# Editing a nanobody against a Mannheimia SH3 domain-containing protein

This site on an SH3 domain-containing protein from Mannheimia mixes aliphatic and aromatic side chains with charged ones. A binder must cover the greasy surface without stripping water from charges it cannot satisfy.

Target sequence: MKLKITVDHKGEGAFPLFKQGSKIHLGKECDRYPNWFSCEIAGYTTYVPRHFVAQGKLLCDYNPTELAVKKDEIVNLIELCYGWAIVERDKDVGWLPCDILISNI

Starting nanobody (VHH): QVQLQESGGGSVQAGGSLTLSCAASGYTLTYRTMGWFRQAPGKENEGVAAISYLGSLITYADSVKGRFTISRDNAKDTVYLRMNSLKPEDTAIYYCASWYSYDFDPERVDYWGQGTQVTVSS

Co-folded model of the target and the binder:
């Protein structure tokens, strides 16, 4: 599915791939995006979906890096998760909030 | 280097069931869509089923919808295709595939398996 970007999105820096089983410390739930929690993992501070974590450990591989995009760019949908999407642009993969995405049929 | 290995193909009578498996090794499948394509003799390669990394997006070809079920187990790096109510028209070589978007475009596939034969006799 192709999606169009409705507003520029800069992203919040680059993160490594965090591996399944990594120790992770949850903080507070994000006010704007329910089911996303602040966390500390491998010396980084970022956000993680609620269902990626159990008993202080990551349940799947996770890279929280957001894709930097400009209005009217086209991306390909990979995944949906709690009001965010994993998208691809020319083999670049990253997260975007769903509220800046519309269907491009 | 990603390697995809299919198993579970074979022969079955119409109305029967088979389950295909595809095990991946040599690379992380993080954020990758996994799925199945098939090619019958004299026909073009067609998408059969696809499942996103977290399973939030699942797509089936219209010809298999309601009969086939795709699933994946990321802890085992394995994708499954349970095929029920098989018809002679399902006879093909089935290929496991890995790519990013969930669209069925064989030119966008990054990695292919070697294929497994499924034969459905009437």
């Amino acid at each position: 599915m192709k999606l169009k970007i409705t507003v520029d999105h800069k992203g919040e820096g680059a993160f490594p791939l965090f591996k399944q089983g990594s120790k992770i410390h949850l903080g507070k739930e994000c006010d704007r995006y329910p089911n996303w929690f602040s966390c500390e993992i491998a010396g980084y501070t970022t956000y993680v979906p609620r269902h990626f974590v159990a008993q202080g450990k990551l349940l799947c591989d996770y890279n929280p890096t957001e894709l930097a995009v400009k209005k009217d760019e086209i991306v390909n949908l990979i995944e949906l998760c709690y009001g965010w999407a994993i998208v691809e642009r020319d083999k670049d993969v990253g997260w975007l909030p769903c509220d800046i995405l519309i269907s491009n049929i | 280097q990603v390697q995809l290995q299919e198993s579970g193909g074979g022969s079955v009578q119409a109305g029967g069931s088979l389950t295909l498996s595809c095990a991946a090794s040599g690379y992380t499948l993080t954020y990758r869509t996994m799925g199945w394509f098939r090619q019958a003799p004299g026909k073009e390669n067609e998408g059969v089923a696809a499942i996103s990394y977290l399973g939030s997006l699942i797509t089936y070809a219209d010809s298999v919808k309601g009969r086939f079920t795709i699933s994946r187990d990321n802890a085992k790096d394995t994708v499954y295709l349970r095929m029920n109510s098989l018809k002679p028209e399902d006879t093909a070589i089935y290929y496991c595939a890995s790519w990013y978007s969930y669209d069925f475009d064989p030119e966008r596939v990054d990695y292919w398996g070697q294929g497994t034969q499924v034969t459905v006799s009437s």

Numbering is sequential along each chain and follows no antibody scheme. All structures and binding outcomes here are predictions, with no affinity measurements behind them.

Initially, CDR1 lies against target Asp61, Asn63 and nearby hydrophobic residues, CDR2 gathers around target Glu79, and CDR3 reaches target Met1, Ile78, Glu88 and their neighbours. Each step edits the incumbent, the best binder so far, and only beneficial steps are carried forward.

Step 1. The edits p.Tyr100Trp, p.Tyr102Ile and p.Asp110Asn fall in CDR3. Binder Tyr100 rests on target Ile78, Glu88, Lys91 and Val93, binder Tyr102 on target Met1 and Leu77, and binder Asp110 pairs with target Lys91. The combination is predicted to be deleterious. Contact with target Lys91 disappears and the isoleucine only grazes its neighbours; either loss could contribute.

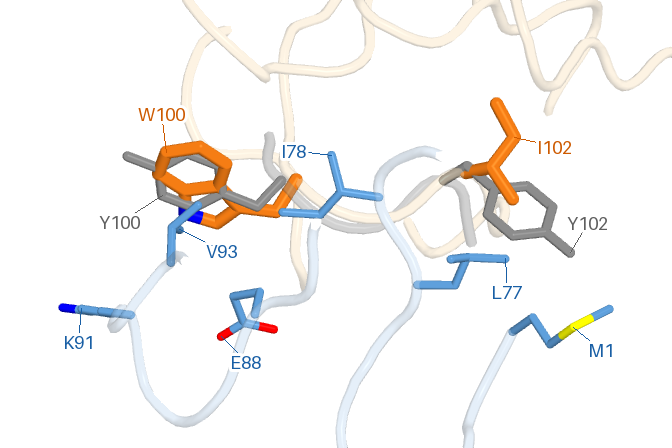
Edits p.Tyr100Trp and p.Tyr102Ile (old side chains gray, new orange) with target Met1, Leu77, Ile78, Glu88 and Lys91 (blue). In every panel, a dashed line is a polar contact in that particular model; some don't hold up in repeat predictions, and the text doesn't count them.

Step 2. Alone, p.Tyr100Asn removes the ring lying across target Ile78, Glu88, Lys91 and Val93. By the model, this variant is less likely to bind. Asparagine hydrogen-bonds to target Glu88 but leaves the others, suggesting that this bond cannot repay the lost hydrophobic cover.

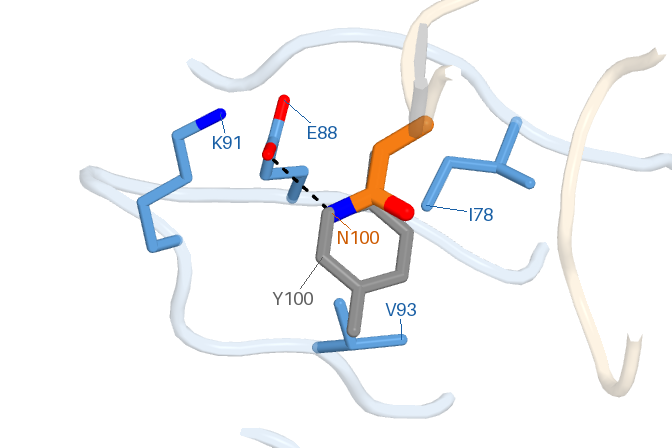
Edit p.Tyr100Asn with target Ile78, Glu88, Lys91 and Val93.

Step 3. Here p.Thr33Ile alters a CDR1 residue brushing target Ile78, and p.Arg108Glu reverses a CDR3 charge paired with target Glu88. The predicted effect is deleterious. Isoleucine adds no real packing, while the salt bridge goes, plausibly a cost without compensation.

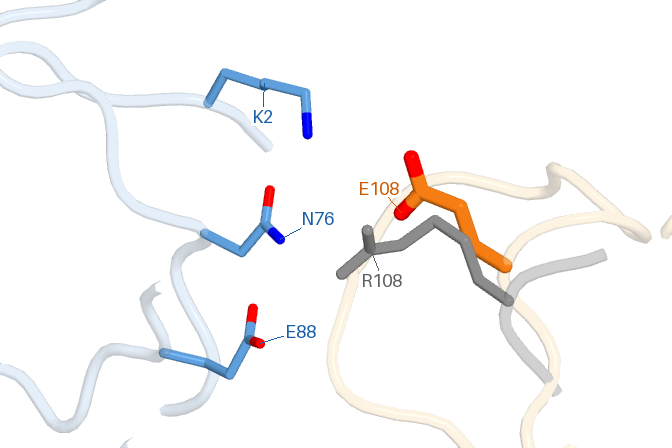
Edit p.Arg108Glu near target Lys2, Asn76 and Glu88.

Step 4. Each loop changes, through p.Tyr27Phe, p.Tyr53Trp and p.Tyr100Arg. Binder Tyr27 has no stable partner, Tyr53 hydrogen-bonds to target Asp61 and Glu79, and binder Tyr100 covers the patch around target Glu88. The set is predicted to be beneficial and becomes the incumbent. Tryptophan settles against target Phe52, Cys60, Glu79 and Ile86; arginine salt-bridges target Glu88 while still covering Ile78 and Val93; phenylalanine stays free. Binder Tyr102 also gains main-chain bonds to target Met1 and Leu77. Added packing and charge pairing probably help, though no edit is isolated.

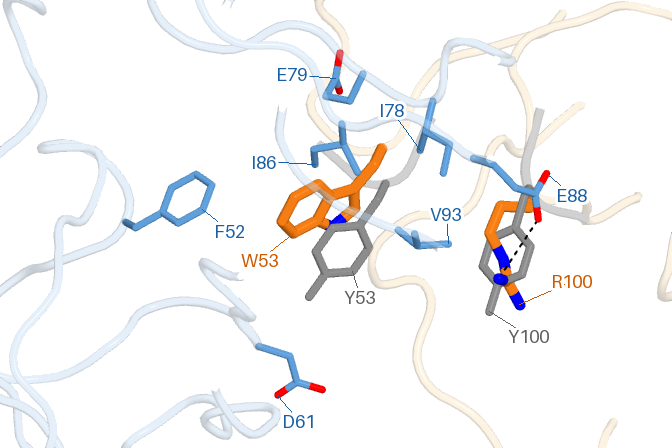
Edits p.Tyr53Trp and p.Tyr100Arg with target Phe52, Ile78, Glu79, Ile86 and Glu88.

Step 5. In CDR2, p.Ser52Arg replaces a hydrogen-bond partner of target Glu79, and p.Leu57Lys a side chain resting on target Leu77. The model makes binding far less likely. It finds no reliable placement, so new contacts are unknown; arginine may be too bulky here despite its complementary charge.

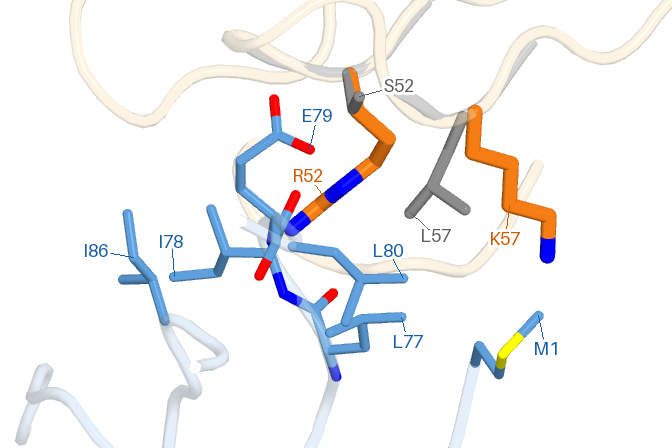
Edits p.Ser52Arg and p.Leu57Lys, laid onto the earlier pose, with target Leu77 and Glu79.

Step 6. In CDR1 come p.Thr28Tyr and p.Tyr31Arg. The threonine skims target Asp61, while the original tyrosine bonds to the backbone of target Asn63 and leans on Ile86 and Val93. Together they are predicted to be strongly deleterious. The new tyrosine finds no partner and arginine keeps only target Ile86, suggesting a poor substitute for the ring.

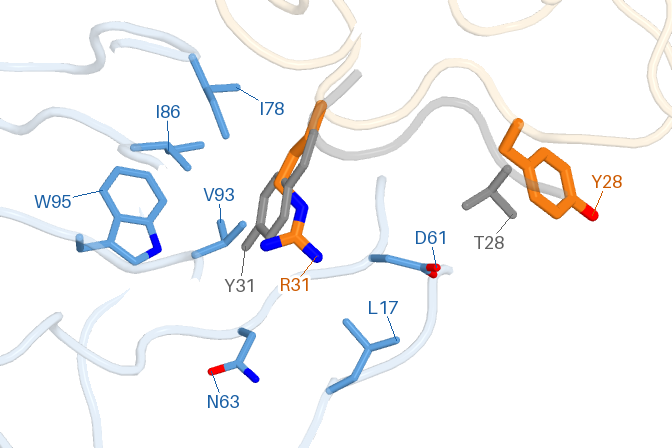
Edits p.Thr28Tyr and p.Tyr31Arg with target Asp61, Asn63, Ile86 and Val93.

Step 7. The edits p.Ser52Leu, p.Trp53Phe and p.Arg100Asn replace, respectively, a hydroxyl bonded to target Glu79, an indole against target Phe52, Cys60 and Ile86, and the charge paired with target Glu88. The prediction is strongly deleterious. No dependable complex emerges, so blaming the lost polar partners is only an inference.

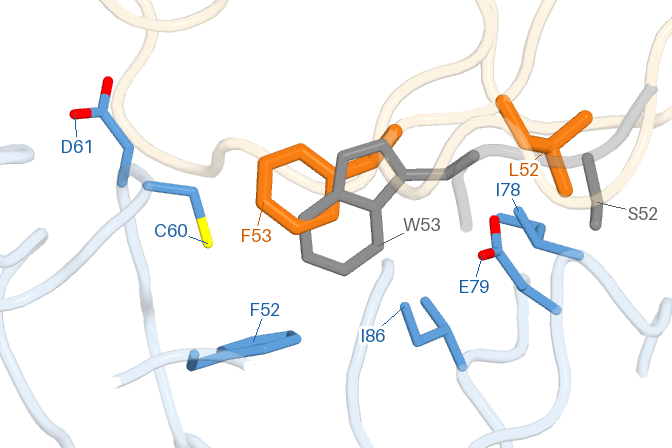
Edits p.Ser52Leu and p.Trp53Phe with target Phe52, Cys60, Glu79 and Ile86.

Step 8. Leucines enter CDR3 through p.Arg100Leu and p.Asp103Leu, where arginine bridges to target Glu88 and aspartate grazes target Met1. Binding becomes less likely, by the model. Both leucines make only glancing contact; at binder position 100, hydrophobicity apparently cannot replace reach and charge.

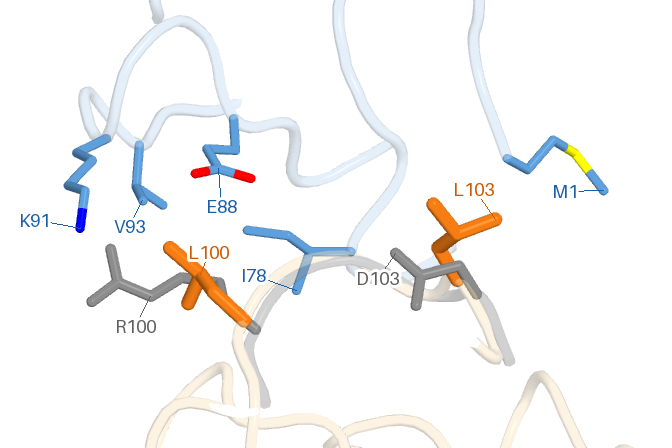
Edits p.Arg100Leu and p.Asp103Leu with target Met1, Ile78, Glu88 and Val93.

Step 9. This step combines p.Tyr31Leu, p.Ser56Gly and p.Asp103Asn. The tyrosine engages target Asn63, Ile86 and Val93, the serine bonds to target Glu79, and the aspartate skims target Met1. The result is predicted to be deleterious. Leucine touches target Ile78 and Ile86 but cannot bond to Asn63, glycine bonds to target Glu79 through its backbone, and asparagine stays marginal. Neighbouring CDR2 packing also thins, which may add to the cost.

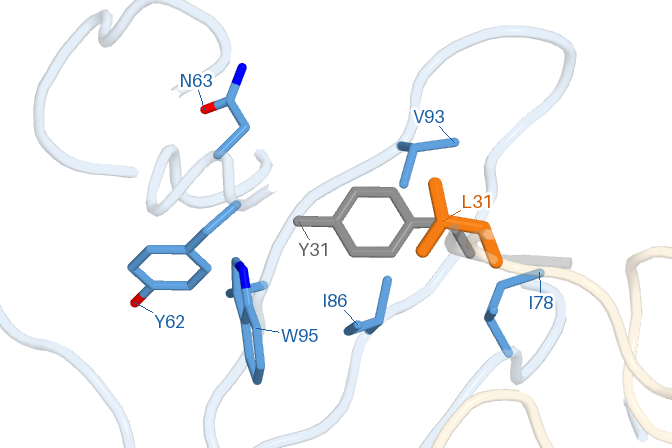
Edit p.Tyr31Leu with target Asn63, Ile78, Ile86 and Val93.

Step 10. With p.Thr30Ser, a CDR1 residue against target Asp61 loses a methyl; with p.Tyr102Phe, a residue backbone-paired to target Met1 and Leu77 loses a hydroxyl. By the model this design is more likely to bind, and it becomes the incumbent. The backbone pairing persists, serine sits lightly by target Cys60 and Asp61, and binder Thr28 gains a hydrogen bond to that aspartate. CDR1 may seat better, but either edit could be responsible.

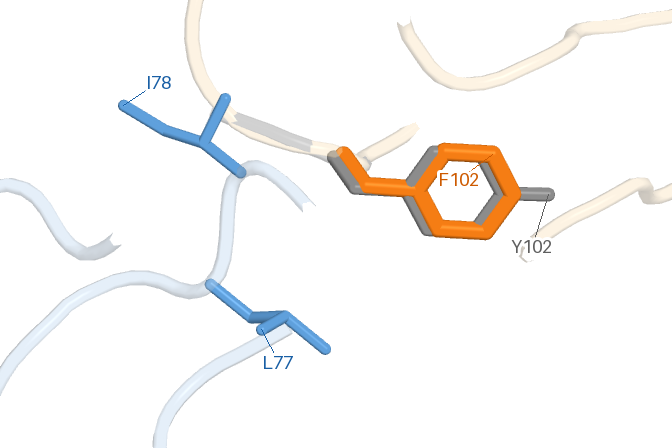
Edit p.Tyr102Phe beside target Leu77 and Ile78.

Step 11. CDR2 receives p.Trp53His, p.Leu54Lys and p.Ser56Asn. Between them, tryptophan and leucine cover target Phe52, Cys60, Cys81 and Ile86, while serine bonds to target Glu79 and Leu80. These edits are predicted to be strongly deleterious. The binder cannot be placed with confidence, perhaps because polar side chains suit this hydrophobic patch poorly.

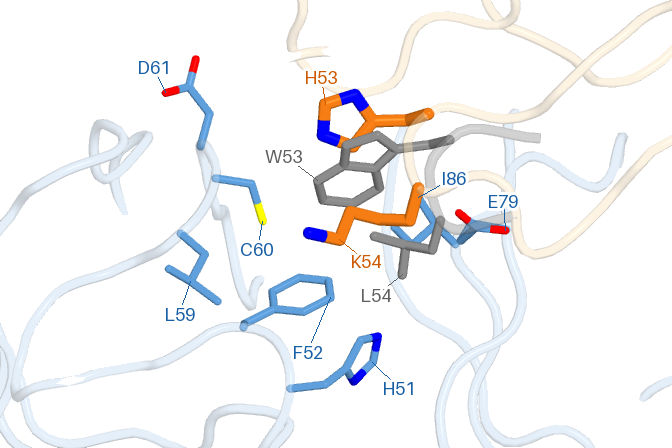
Edits p.Trp53His and p.Leu54Lys with target Phe52, Cys60, Glu79 and Ile86.

Step 12. Next are p.Tyr31Leu, p.Ser56Arg and p.Arg100Lys, at residues whose polar partners are, in turn, target Asn63, Glu79 with Leu80, and Glu88. The model rates binding less likely. Leucine retains only target Ile86, while arginine and lysine touch target Glu79 and Glu88, respectively, without salt bridges. Opposite charge seems insufficient without suitable geometry.

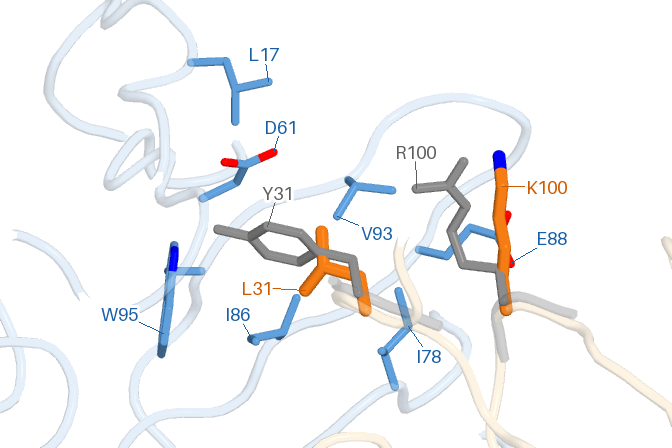
Edits p.Tyr31Leu and p.Arg100Lys with target Ile78, Ile86, Glu88 and Val93.

Step 13. The single edit p.Ser52Asp exchanges a hydroxyl bonded to target Glu79 for a carboxylate. Its predicted effect is strongly deleterious. No trustworthy pose results. Charge repulsion is plausible, but designs carrying arginine or leucine here fare similarly, so the common need may be a small hydrogen-bond donor.

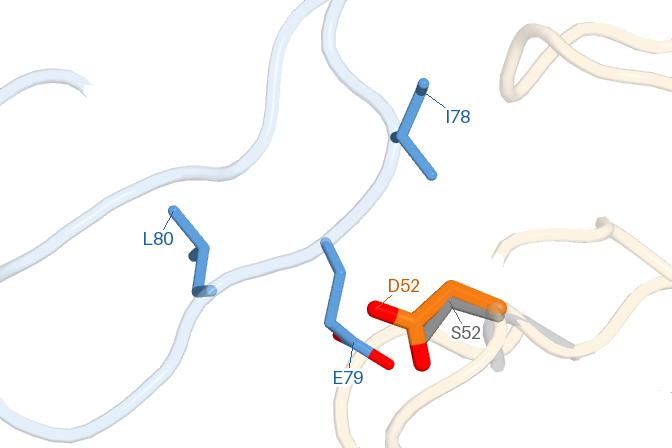
Edit p.Ser52Asp, laid onto the earlier pose, with target Ile78, Glu79 and Leu80.

Step 14. In CDR3, p.Ser101Thr adds a methyl to a residue hydrogen-bonded to target Glu88. The edit is predicted to be beneficial and joins the incumbent. Threonine nestles against target Asn76 and Glu88 in place of that bond, while binder Arg100 stops packing against the glutamate but keeps its salt bridge. Better filling of the surface is the likely gain.

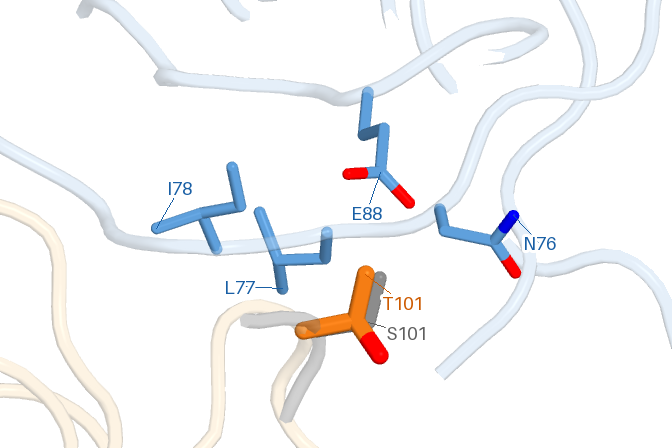
Edit p.Ser101Thr with target Asn76, Leu77, Ile78 and Glu88.

Step 15. The edits are p.Tyr31Val, p.Ser56Tyr and p.Arg108Glu. The original tyrosine engages target Tyr62, Asn63, Ile86 and Val93, serine bonds to target Glu79 and Leu80, and arginine now lies near target Lys2. Binding is far less likely, by the model. Valine reaches only target Ile78 and Ile86, the new tyrosine leans on target Leu80, and glutamate has no partner. Lost hydrogen bonds probably outweigh any relief of repulsion.

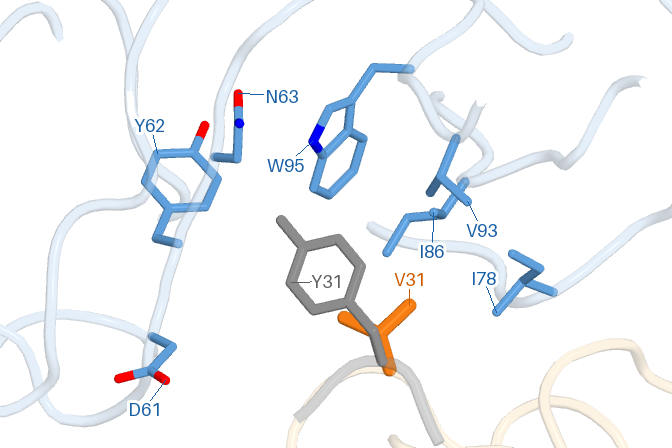
Edit p.Tyr31Val with target Tyr62, Asn63, Ile78, Ile86 and Val93.

Step 16. Two starting residues return through p.Arg100Tyr and p.Phe102Tyr, replacing the salt-bridge partner of target Glu88 and the backbone partner of target Met1 and Leu77. The reversion is predicted to be strongly deleterious. The tyrosines touch target Ile78, Val93 and Met1, but the bridge and backbone pairing vanish. Since binder Tyr102 makes that pairing in step 4, alongside Arg100, the arginine may help position the loop.

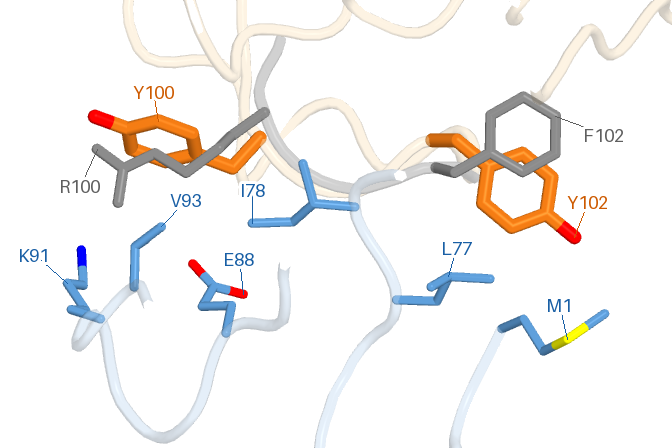
Edits p.Arg100Tyr and p.Phe102Tyr with target Met1, Leu77, Ile78, Glu88 and Val93.

Step 17. Further along CDR3, p.Asp105Glu and p.Pro106Val change residues with no lasting target contact. The pair is predicted to be neutral, and the incumbent stands. Neither replacement engages the target, which probably explains the indifference.

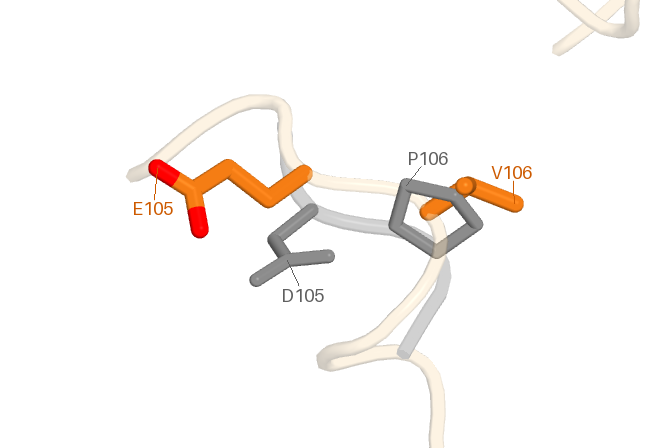
Edits p.Asp105Glu and p.Pro106Val, with no target residue close enough to draw.

Step 18. Together, p.Tyr31Gly, p.Ser56Asp and p.Arg100Tyr replace the polar partners of target Asn63, Glu79 and Glu88. The model finds this variant far less likely to bind. Its placement is uncertain; a missing ring, an acid beside target Glu79 and a lost positive charge could all contribute.

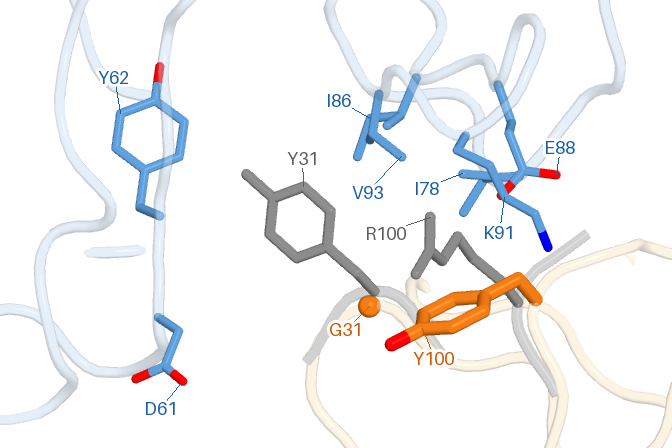
Edits p.Tyr31Gly and p.Arg100Tyr, laid onto the earlier pose, with target Tyr62, Ile86, Glu88 and Val93.

Step 19. The edits p.Gly55Glu, p.Ser56Arg and p.Asp103Ser alter a glycine grazing target Glu79, the serine bonded to target Glu79 and Leu80, and an aspartate skimming target Met1. The predicted outcome is strongly deleterious. The new glutamate bonds to target Glu79 through its backbone, arginine merely rests on target Glu79 and Leu80, and the new serine is free. Losing the hydroxyl's bonds while bringing acids together is a plausible cause.

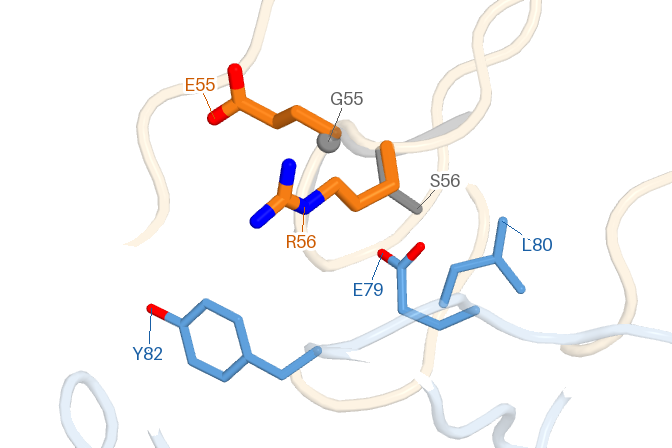
Edits p.Gly55Glu and p.Ser56Arg with target Glu79, Leu80 and Tyr82.

The best design is the incumbent from step 14, carrying p.Tyr27Phe, p.Thr30Ser, p.Tyr53Trp, p.Tyr100Arg, p.Ser101Thr and p.Tyr102Phe. By the model it is far more likely to bind than the start, and its interface is confidently predicted.

Final sequence: QVQLQESGGGSVQAGGSLTLSCAASGFTLSYRTMGWFRQAPGKENEGVAAISWLGSLITYADSVKGRFTISRDNAKDTVYLRMNSLKPEDTAIYYCASWRTFDFDPERVDYWGQGTQVTVSS

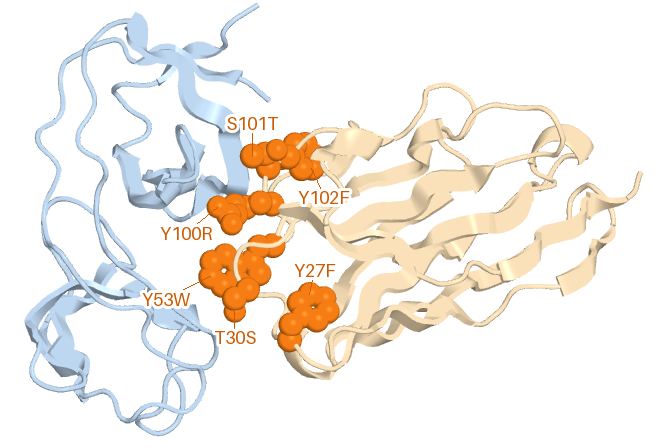
The final complex, with the target pale blue, the binder pale orange and side chains differing from the start as orange spheres.

The predictions favor small hydrogen-bond donors around target Glu79: binder Ser52 and Ser56, supported by the CDR2 backbone. Beside them, they favor hydrophobic bulk, with binder Trp53 and Leu54 covering the patch around target Phe52. In CDR1, binder Tyr31 supplies both a ring for target Tyr62, Ile86 and Val93 and a hydroxyl for the backbone of target Asn63.

In CDR3, they favor binder Arg100, long enough to cover target Ile78 and Val93 while pairing with Glu88; binder Thr101, against target Asn76 and Glu88; and binder Phe102, with its backbone paired to target Met1 and Leu77.

They disfavor acids or bulky replacements at binder positions 52 and 56, polar replacements at 53 and 54, loss of the tyrosine at 31, and short side chains at 100. Only positions 52, 100 and 101 are tested by single edits, so the other preferences rest on combined edits and modelled contacts.